Q: What surface does the binder cover on this target, an HTH MarR-type domain-containing protein from Thermoactinomyces?

Target sequence: MTFDHENIITNIQMKQYAITRRIGQHITTALSEIGLTRAQFHILNYIGSSDRCRATDIANMMEVKPSAVTLMIDRLEAHQWVRRSQDAFDRRVVVIELTEEGKNILSKAKKISEEVVKHYLSNLSQDDLIRLLEIYEKLERIVNDEKRAE

Starting binder sequence: SGFEAYAEFLEEFDKLFFEAVRKNNGEFVEELDDLGLEVMKAKTKEEKIEALKKIIDLAKKNGVKVPQAFYDLIKELQ

A model of the two together, with the target as the first chain:
């Protein structure tokens, strides 16, 4: 078997896809044990990382119309994970915030996600982990340099 | 495997749920969310199968093609 650069790159792409899919499946099934879908986790995480999250911000992130995102917010509110409030600067604007229950389930979901990833990575030796980190740091620099040149 | 069948169900369920959201179909969204939770919290295979059958019927009622993963999970549980 010849190990030219194109074959190696193709194999890396295939391995990255397979690994990401398998880890994602484990995260998804683990989240289901606390009654949370992968989509709900994603949206709660977005709301929790935003200072003044508006329905339009969620609509842009989801690539849906603002009216459609209302249905998602209604379900998250029915779960008692979010609440609607008036914006302090414009009382006509609705801000979406995490409740205490929403913060708690988001924290649990983050821990689940981290533990699944840790479970897999902990099978690697310290030397392999260091090498992997170095490779990812090189790739990150390449990606960031391309972004700046745009 | 049972793990893979369940994971594939959850993935296809999420896609169906997002599609209902995109179509602004409020009743469908609400019912999917409730039934999805029933599947996730089911204590027995029989309860899980019953919830899955309800999801299949709901998708048909709303004119949506039922993902094969839903039938595959029922078969795996039987």
């Amino acid at each position: 078997m010849t190990f030219d650069h194109e074959n190696i790159i193709t194999n890396i792409q295939m391995k990255q896809y397979a690994i990401t899919r398998r880890i994602g499946q484990h995260i998804t099934t683990a989240l289901s044990e606390i009654g949370l879908t992968r989509a709900q986790f994603h949206i709660l995480n977005y709301i929790g990382s935003s200072d003044r999250c508006r329905a339009t911000d969620i609509a842009n992130m989801m690539e849906v119309k603002p009216s459609a995102v209302t249905l998602m917010i209604d379900r998250l509110e029915a779960h008692q994970w979010v609440r609607r409030s008036q914006d302090a600067f414009d009382r006509r604007v609705v801000v979406i915030e995490l409740t205490e229950e929403g913060k708690n389930i988001l924290s649990k979901a983050k821990k689940i996600s981290e533990e699944v990833v840790k479970h897999y990575l902990s099978n690697l030796s310290q030397d392999d982990l260091i090498r992997l980190l170095e490779i990812y740091e090189k790739l990150e620099r390449i990606v960031n340099d391309e972004k700046r040149a745009e | 495997s049972g793990f893979e069948a369940y994971a594939e169900f959850l993935e296809e369920f999420d896609k169906l749920f997002f599609e209902a959201v995109r179509k602004n179909n409020g009743e469908f969204v609400e019912e999917l969310d409730d039934l999805g939770l029933e599947v996730m919290k089911a204590k027995t295979k029989e309860e899980k199968i019953e919830a899955l059958k309800k999801i299949i019927d709901l998708a048909k009622k709303n004119g949506v093609k039922v993902p094969q993963a839903f039938y595959d999970l029922i078969k795996e549980l039987q």

A: It covers a mostly helical surface. The binder's first helix runs along the target from Arg21 to Ser32 and on past Ala39 to Met62, Ala68 and Met72. Its second helix lies against the target's Leu71, Arg75 and His79 and the loop at Gly35. All structures and outcomes here are computed by prediction, and none comes from a binding measurement.

Q: The first trial is p.Leu37Thr. The binder's Leu37 rests on the target's Gly35. What happens?

A: The replacement is predicted to improve binding and is carried forward. Thr37 only grazes target His79, while binder Asn24 gains contact with target Ser67. The local contacts offer little explanation, but a polar group may suit this spot better than a pure hydrocarbon.

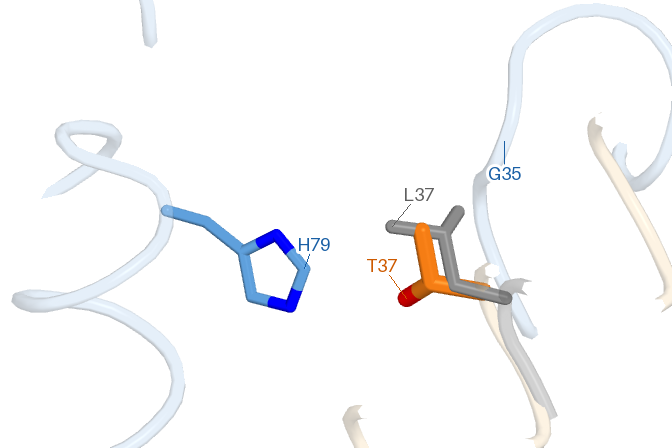
The site of p.Leu37Thr with target Gly35 and His79; the old side chain is gray, the new one orange and target residues blue. These views use one predicted model apiece and draw its polar contacts as dashes; only those that persist from model to model count as bonds in the text.

Q: What about p.Thr37His, where the threonine grazes target His79?

A: Predicted binding is essentially unchanged, so Thr37 stays. The histidine lies against target Gly35 and His79 and hydrogen bonds to the Gly35 backbone, while binder Asn24 leaves target Ser67. Extra local contact brings no net gain.

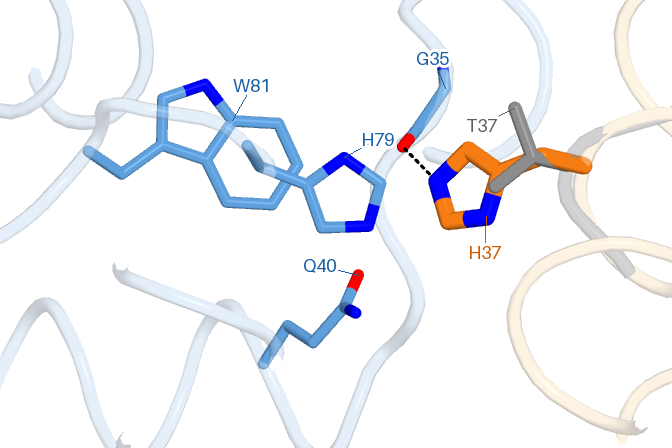
View of p.Thr37His with target Gly35, Gln40, His79 and Trp81.

Q: In p.Asp14Gln+p.Asp34Ile, Asp14 touches target Ala39 and hydrogen bonds to its backbone, while Asp34 now only brushes target Arg75. How does the pair fare?

A: The predicted effect is neutral, and neither is kept. Gln14 touches Ala39 without the hydrogen bond, and Ile34 brushes Arg75. Binder Asp33 loses its bond to target Gln40, and binder Asn24 its contact with target Ser67. These losses seem tolerable, though one replacement could mask the other.

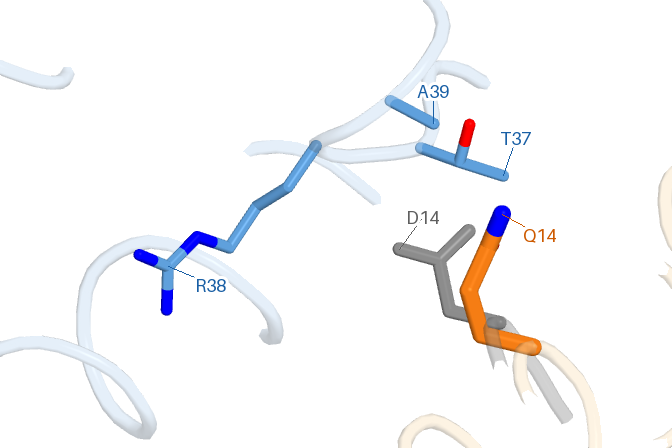
The p.Asp14Gln site with target Thr37, Arg38 and Ala39.

Q: And p.Asp14Glu+p.Glu30Lys? Asp14 bonds to the backbone of target Ala39, and Glu30 lies against target Arg75.

A: This is a better predicted binder and becomes the best design so far. Glu14 preserves the bond and Lys30 still lies against Arg75. Binder Phe18 gains target Met72, while binder Asn24 leaves target Ser67. Glutamate's longer reach may seat the helix better, but neither replacement can be credited separately.

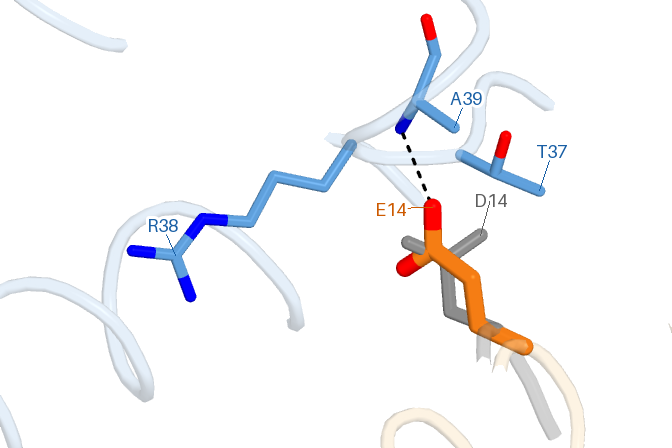
Target Thr37, Arg38 and Ala39 around p.Asp14Glu.

Q: Binder Phe17 makes only slight contact with target Arg75 here. What does p.Phe17Tyr do?

A: It leaves predicted binding about the same, and Phe17 remains. The tyrosine skims target Met72 and Arg75, and its added hydroxyl apparently finds no partner.

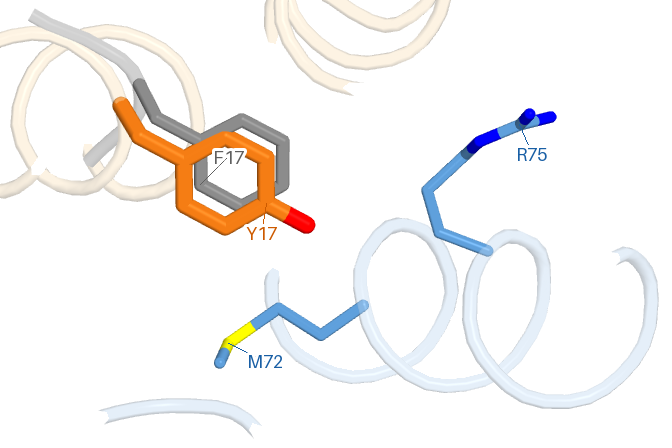
Close-up of p.Phe17Tyr with target Met72 and Arg75.

Q: What comes of p.Thr37Tyr, replacing the threonine that grazes target His79?

A: There is no real change in predicted binding, and Thr37 is retained. The ring settles against target Gly35, His79 and Trp81. Threonine, histidine and tyrosine perform alike, which suggests that their shared polar character matters more than size.

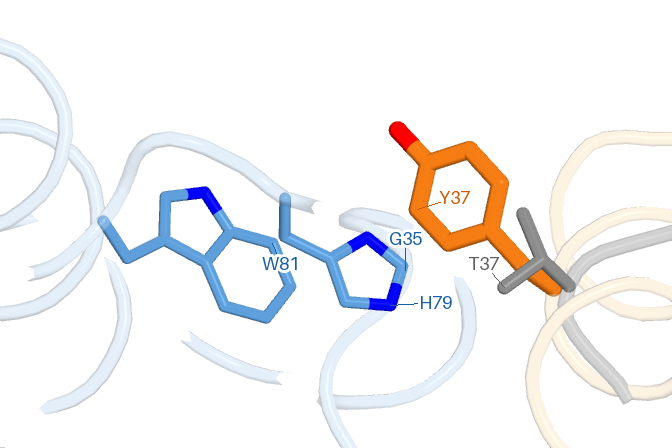
The p.Thr37Tyr site with target Gly35, His79 and Trp81.

Q: Binder Glu14 touches target Ala39 and bonds to its backbone. How does p.Glu14Met compare?

A: It is predicted to impair binding severely and is discarded. Methionine touches target Arg38 and Ala39 without the bond. Binder Leu10, Val29 and Asp33 lose packing against target Ser32, Arg75 and His79, respectively, and binder Lys30 sits close to the like-charged Arg75. Since glutamine was tolerated in a pair without that bond, the likely problem is a nonpolar side chain at a polar site.

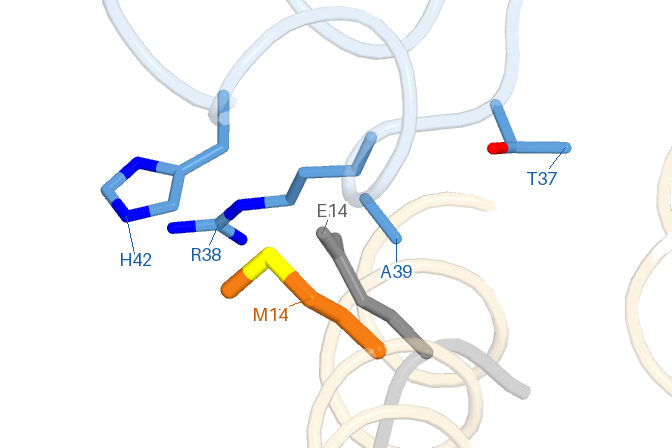
View of p.Glu14Met with target Thr37, Arg38, Ala39 and His42.

Q: Binder Asp33 lies against target Arg75 and His79, with a salt bridge to the first and a hydrogen bond to the second. What follows from p.Asp33Ser?

A: Predicted binding is sharply reduced, so Asp33 stays. Serine merely touches Arg75. Shorter and uncharged, it probably cannot stand in for a carboxylate that engages both side chains.

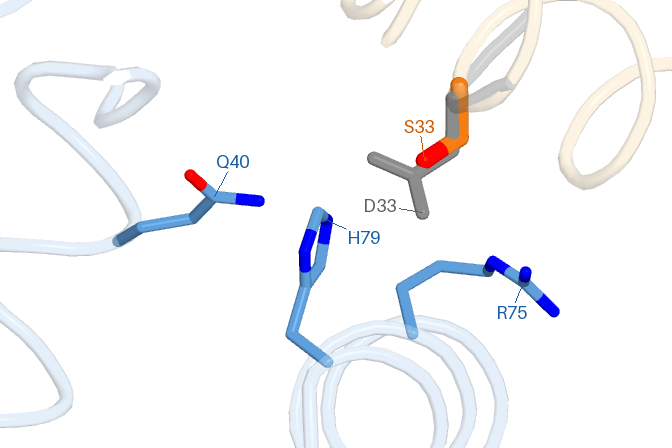
Target Gln40, Arg75 and His79 around p.Asp33Ser.

Q: And p.Met40Gln, where the binder's methionine spreads over target Ser32, Gly35 and Thr37?

A: The predicted effect is negative, and Met40 is kept. Glutamine hydrogen bonds to the backbone of target Glu33, but packs only against Gly35. The bond seemingly fails to repay the loss of broad nonpolar coverage.

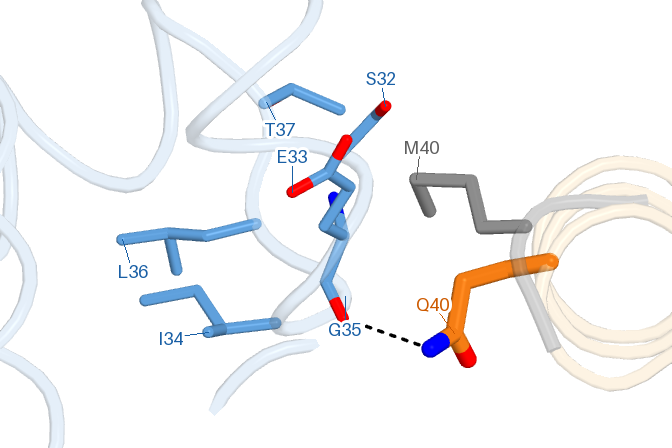
The p.Met40Gln site with target residues Ser32 through Thr37.

Q: Binder Glu8 has no consistent contact with the target at this stage. What does p.Glu8Gly do?

A: Predicted binding holds steady, and the replacement is not adopted. Glycine makes no consistent contact either. Although it tends to weaken helices, no such cost is evident here.

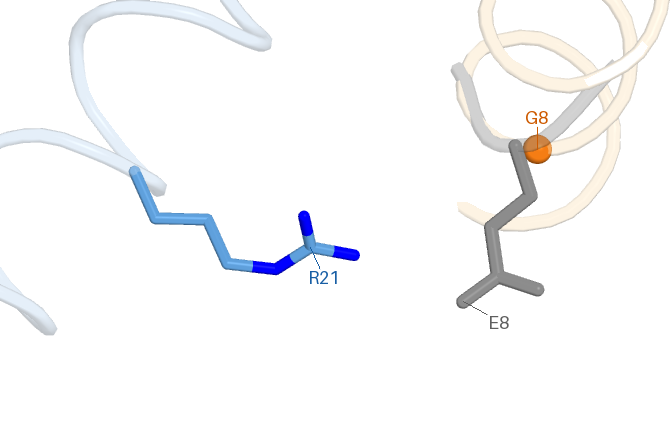
Close-up of p.Glu8Gly with target Arg21.

Q: What about p.Phe3Lys? The binder's ring rests on target Gln25, His26 and Thr29.

A: The result is a comparable predicted binder, so Phe3 remains. Lysine only brushes Thr29. The ring's packing, near the tip of the helix, appears to contribute little.

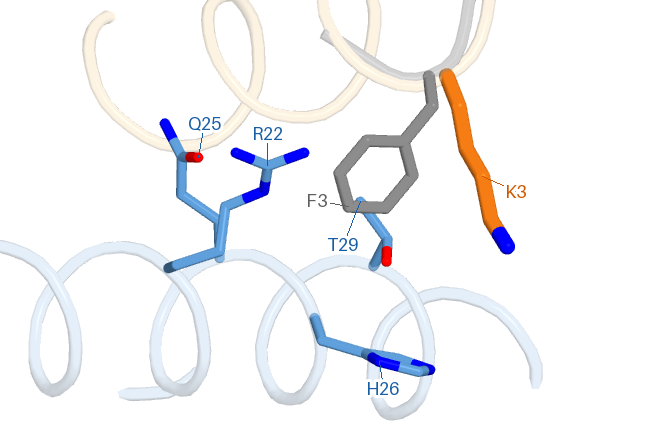
View of p.Phe3Lys with target Arg22, Gln25, His26 and Thr29.

Q: Binder Glu4 now just skims target Arg22. How does p.Glu4Tyr fare?

A: Its predicted effect is negligible, and Glu4 stays. Tyrosine lies against that arginine, perhaps exchanging a loose charge attraction for ring contact of similar value.

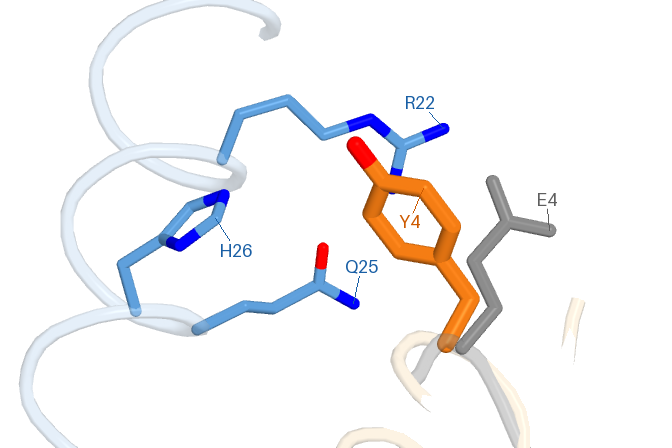
Target Arg22, Gln25 and His26 around p.Glu4Tyr.

Q: In the binder's loop, Asn24 lightly touches target Ser67 and Leu71. What happens with p.Asn24Glu?

A: Predicted binding is improved, making this the best design so far. Glu24 forms a salt bridge with target Lys65, hydrogen bonds to Ser67 and fits against Ser67 and Ala68. Its extra length and negative charge probably let it engage a polar patch that asparagine hardly reaches.

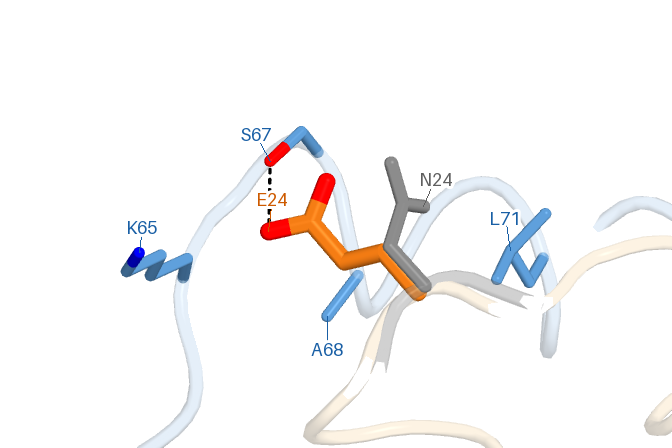
The p.Asn24Glu site with target Lys65, Ser67, Ala68 and Leu71.

Q: In p.Phe17Tyr+p.Ala51Val, Phe17 now rests on target Met72, and Ala51, in the binder's third helix, has no lasting target contact. What is the outcome?

A: Predicted binding is about the same, and neither is carried forward. Tyr17 keeps the Met72 contact and Val51 finds none. Binder Glu24 loses its salt bridge to target Lys65, hinting that this bridge is not the whole of its benefit.

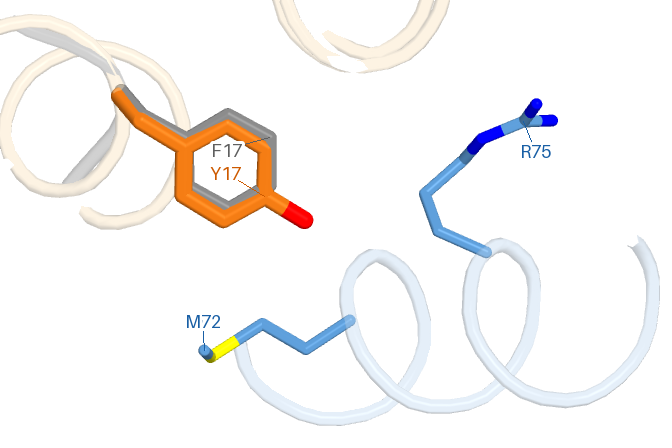
Close-up of p.Phe17Tyr with target Met72 and Arg75.

Q: And p.Ala7Arg+p.Glu14Asp? Ala7 sits against target Gln25, and Glu14 bonds to the backbone of target Ala39.

A: This is a poorer predicted binder and is set aside. Arg7 hydrogen bonds to Gln25, as does binder Glu11, but comes close to the like-charged target Arg22. Asp14 trades Ala39 for a salt bridge with target Arg38. Binder Phe3 loses target Gln25 and His26, and binder Glu4 its salt bridge to Arg22. Repulsion may displace the helix, though the shorter acid could also be responsible.

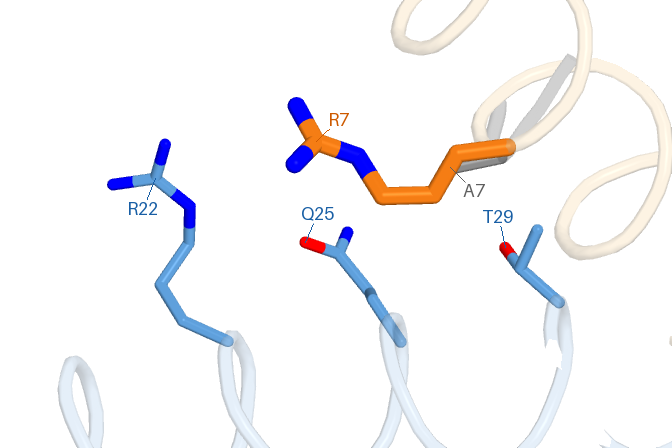
View of p.Ala7Arg with target Arg22, Gln25 and Thr29.

Q: The binder's loop residue Asn25 grazes target Leu71. What does p.Asn25Asp do?

A: Predicted binding is effectively unchanged, so Asn25 stays. Aspartate grazes the same leucine, with no evident partner for its charge.

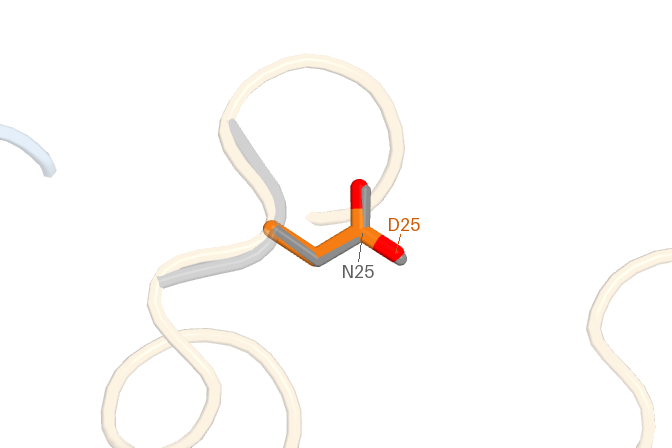
The p.Asn25Asp site, with no target residue close enough to be drawn.

Q: Binder Leu10 nestles against target Thr28, Thr29 and Ser32. How does p.Leu10Val compare?

A: The predicted effect is strongly negative, and Leu10 is retained. Valine reaches only Thr28, and binder Glu14 loses both its packing and its bond with target Ala39. The shorter side chain probably underfills the site and lets the helix shift.

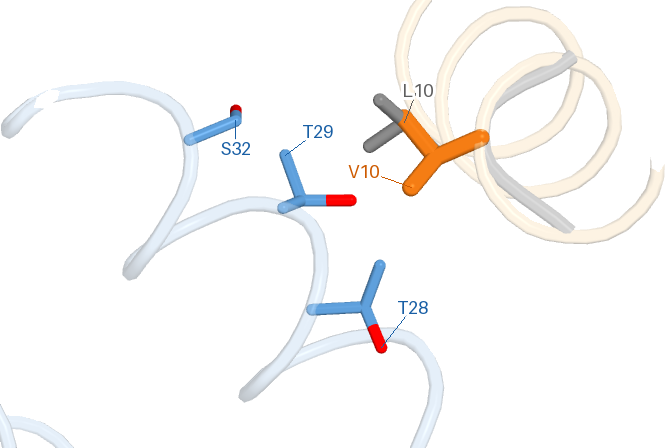
Target Thr28, Thr29 and Ser32 around p.Leu10Val.

Q: What about p.Phe3Pro+p.Val21Leu? Phe3 covers target Arg22, Gln25, His26 and Thr29, while Val21 touches target Ala68 and Met72.

A: The pair makes little difference to predicted binding and is not kept. Pro3 just skims Thr29, and Leu21 lies on target Leu71 and Met72. Binder Phe18 loses Met72, while binder Glu11 bonds to target Gln25. Position 3 again looks permissive, and the nonpolar patch may accept either valine or leucine.

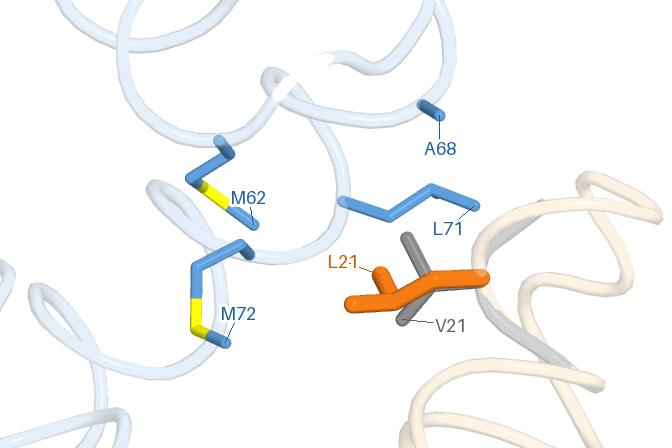
Close-up of p.Val21Leu with target Met62, Ala68, Leu71 and Met72.

Q: What happens with p.Leu10Thr, replacing the leucine against target Thr28, Thr29 and Ser32?

A: Predicted binding is greatly reduced, so Leu10 stays. Threonine touches only Thr28. Binder Tyr6 loses packing against Ser32, and binder Glu14 moves from target Ala39 to Thr37. Valine has a similar shape and fares similarly, pointing to short reach and early branching more than polarity.

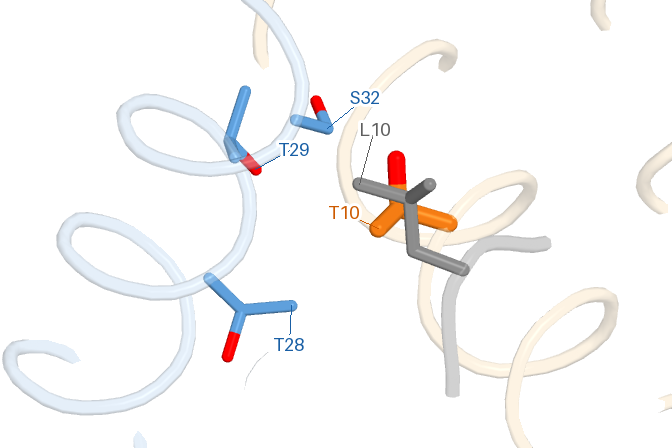
The p.Leu10Thr site with target Thr28, Thr29 and Ser32.

Q: Which design is best overall?

A: The one carrying p.Asp14Glu+p.Asn24Glu+p.Glu30Lys+p.Leu37Thr. It is a far better predicted binder than the start, with a confidently modelled interface.

Final binder sequence: SGFEAYAEFLEEFEKLFFEAVRKENGEFVKELDDLGTEVMKAKTKEEKIEALKKIIDLAKKNGVKVPQAFYDLIKELQ

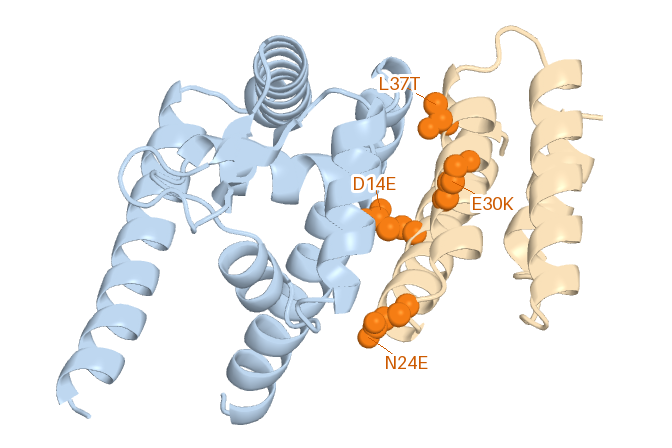
The whole final complex, with the target pale blue, the binder pale orange and side chains that differ from the start as orange spheres.

Q: What does this target want from a binder?

A: The predictions favor leucine at binder position 10, filling the site at target Thr28, Thr29 and Ser32, and aspartate at 33, engaging target Arg75 and His79. They favor a polar side chain at 14 beside target Ala39, with glutamate in the best design, and glutamate at 24 facing target Lys65 and Ser67. Methionine suits position 40, over the target's Gly35 loop, while 37 does better with a polar group than with leucine. Binder Phe17, Phe18 and Val21 cover the nonpolar patch around target Met72, though their necessity is untested. Positions 3, 4, 8 and 25 tolerate the replacements tried.

The predictions argue against valine or threonine at binder position 10, methionine at 14, serine at 33 and glutamine at 40. Arginine at 7, near target Arg22, is also suspect, although it appears only in a pair.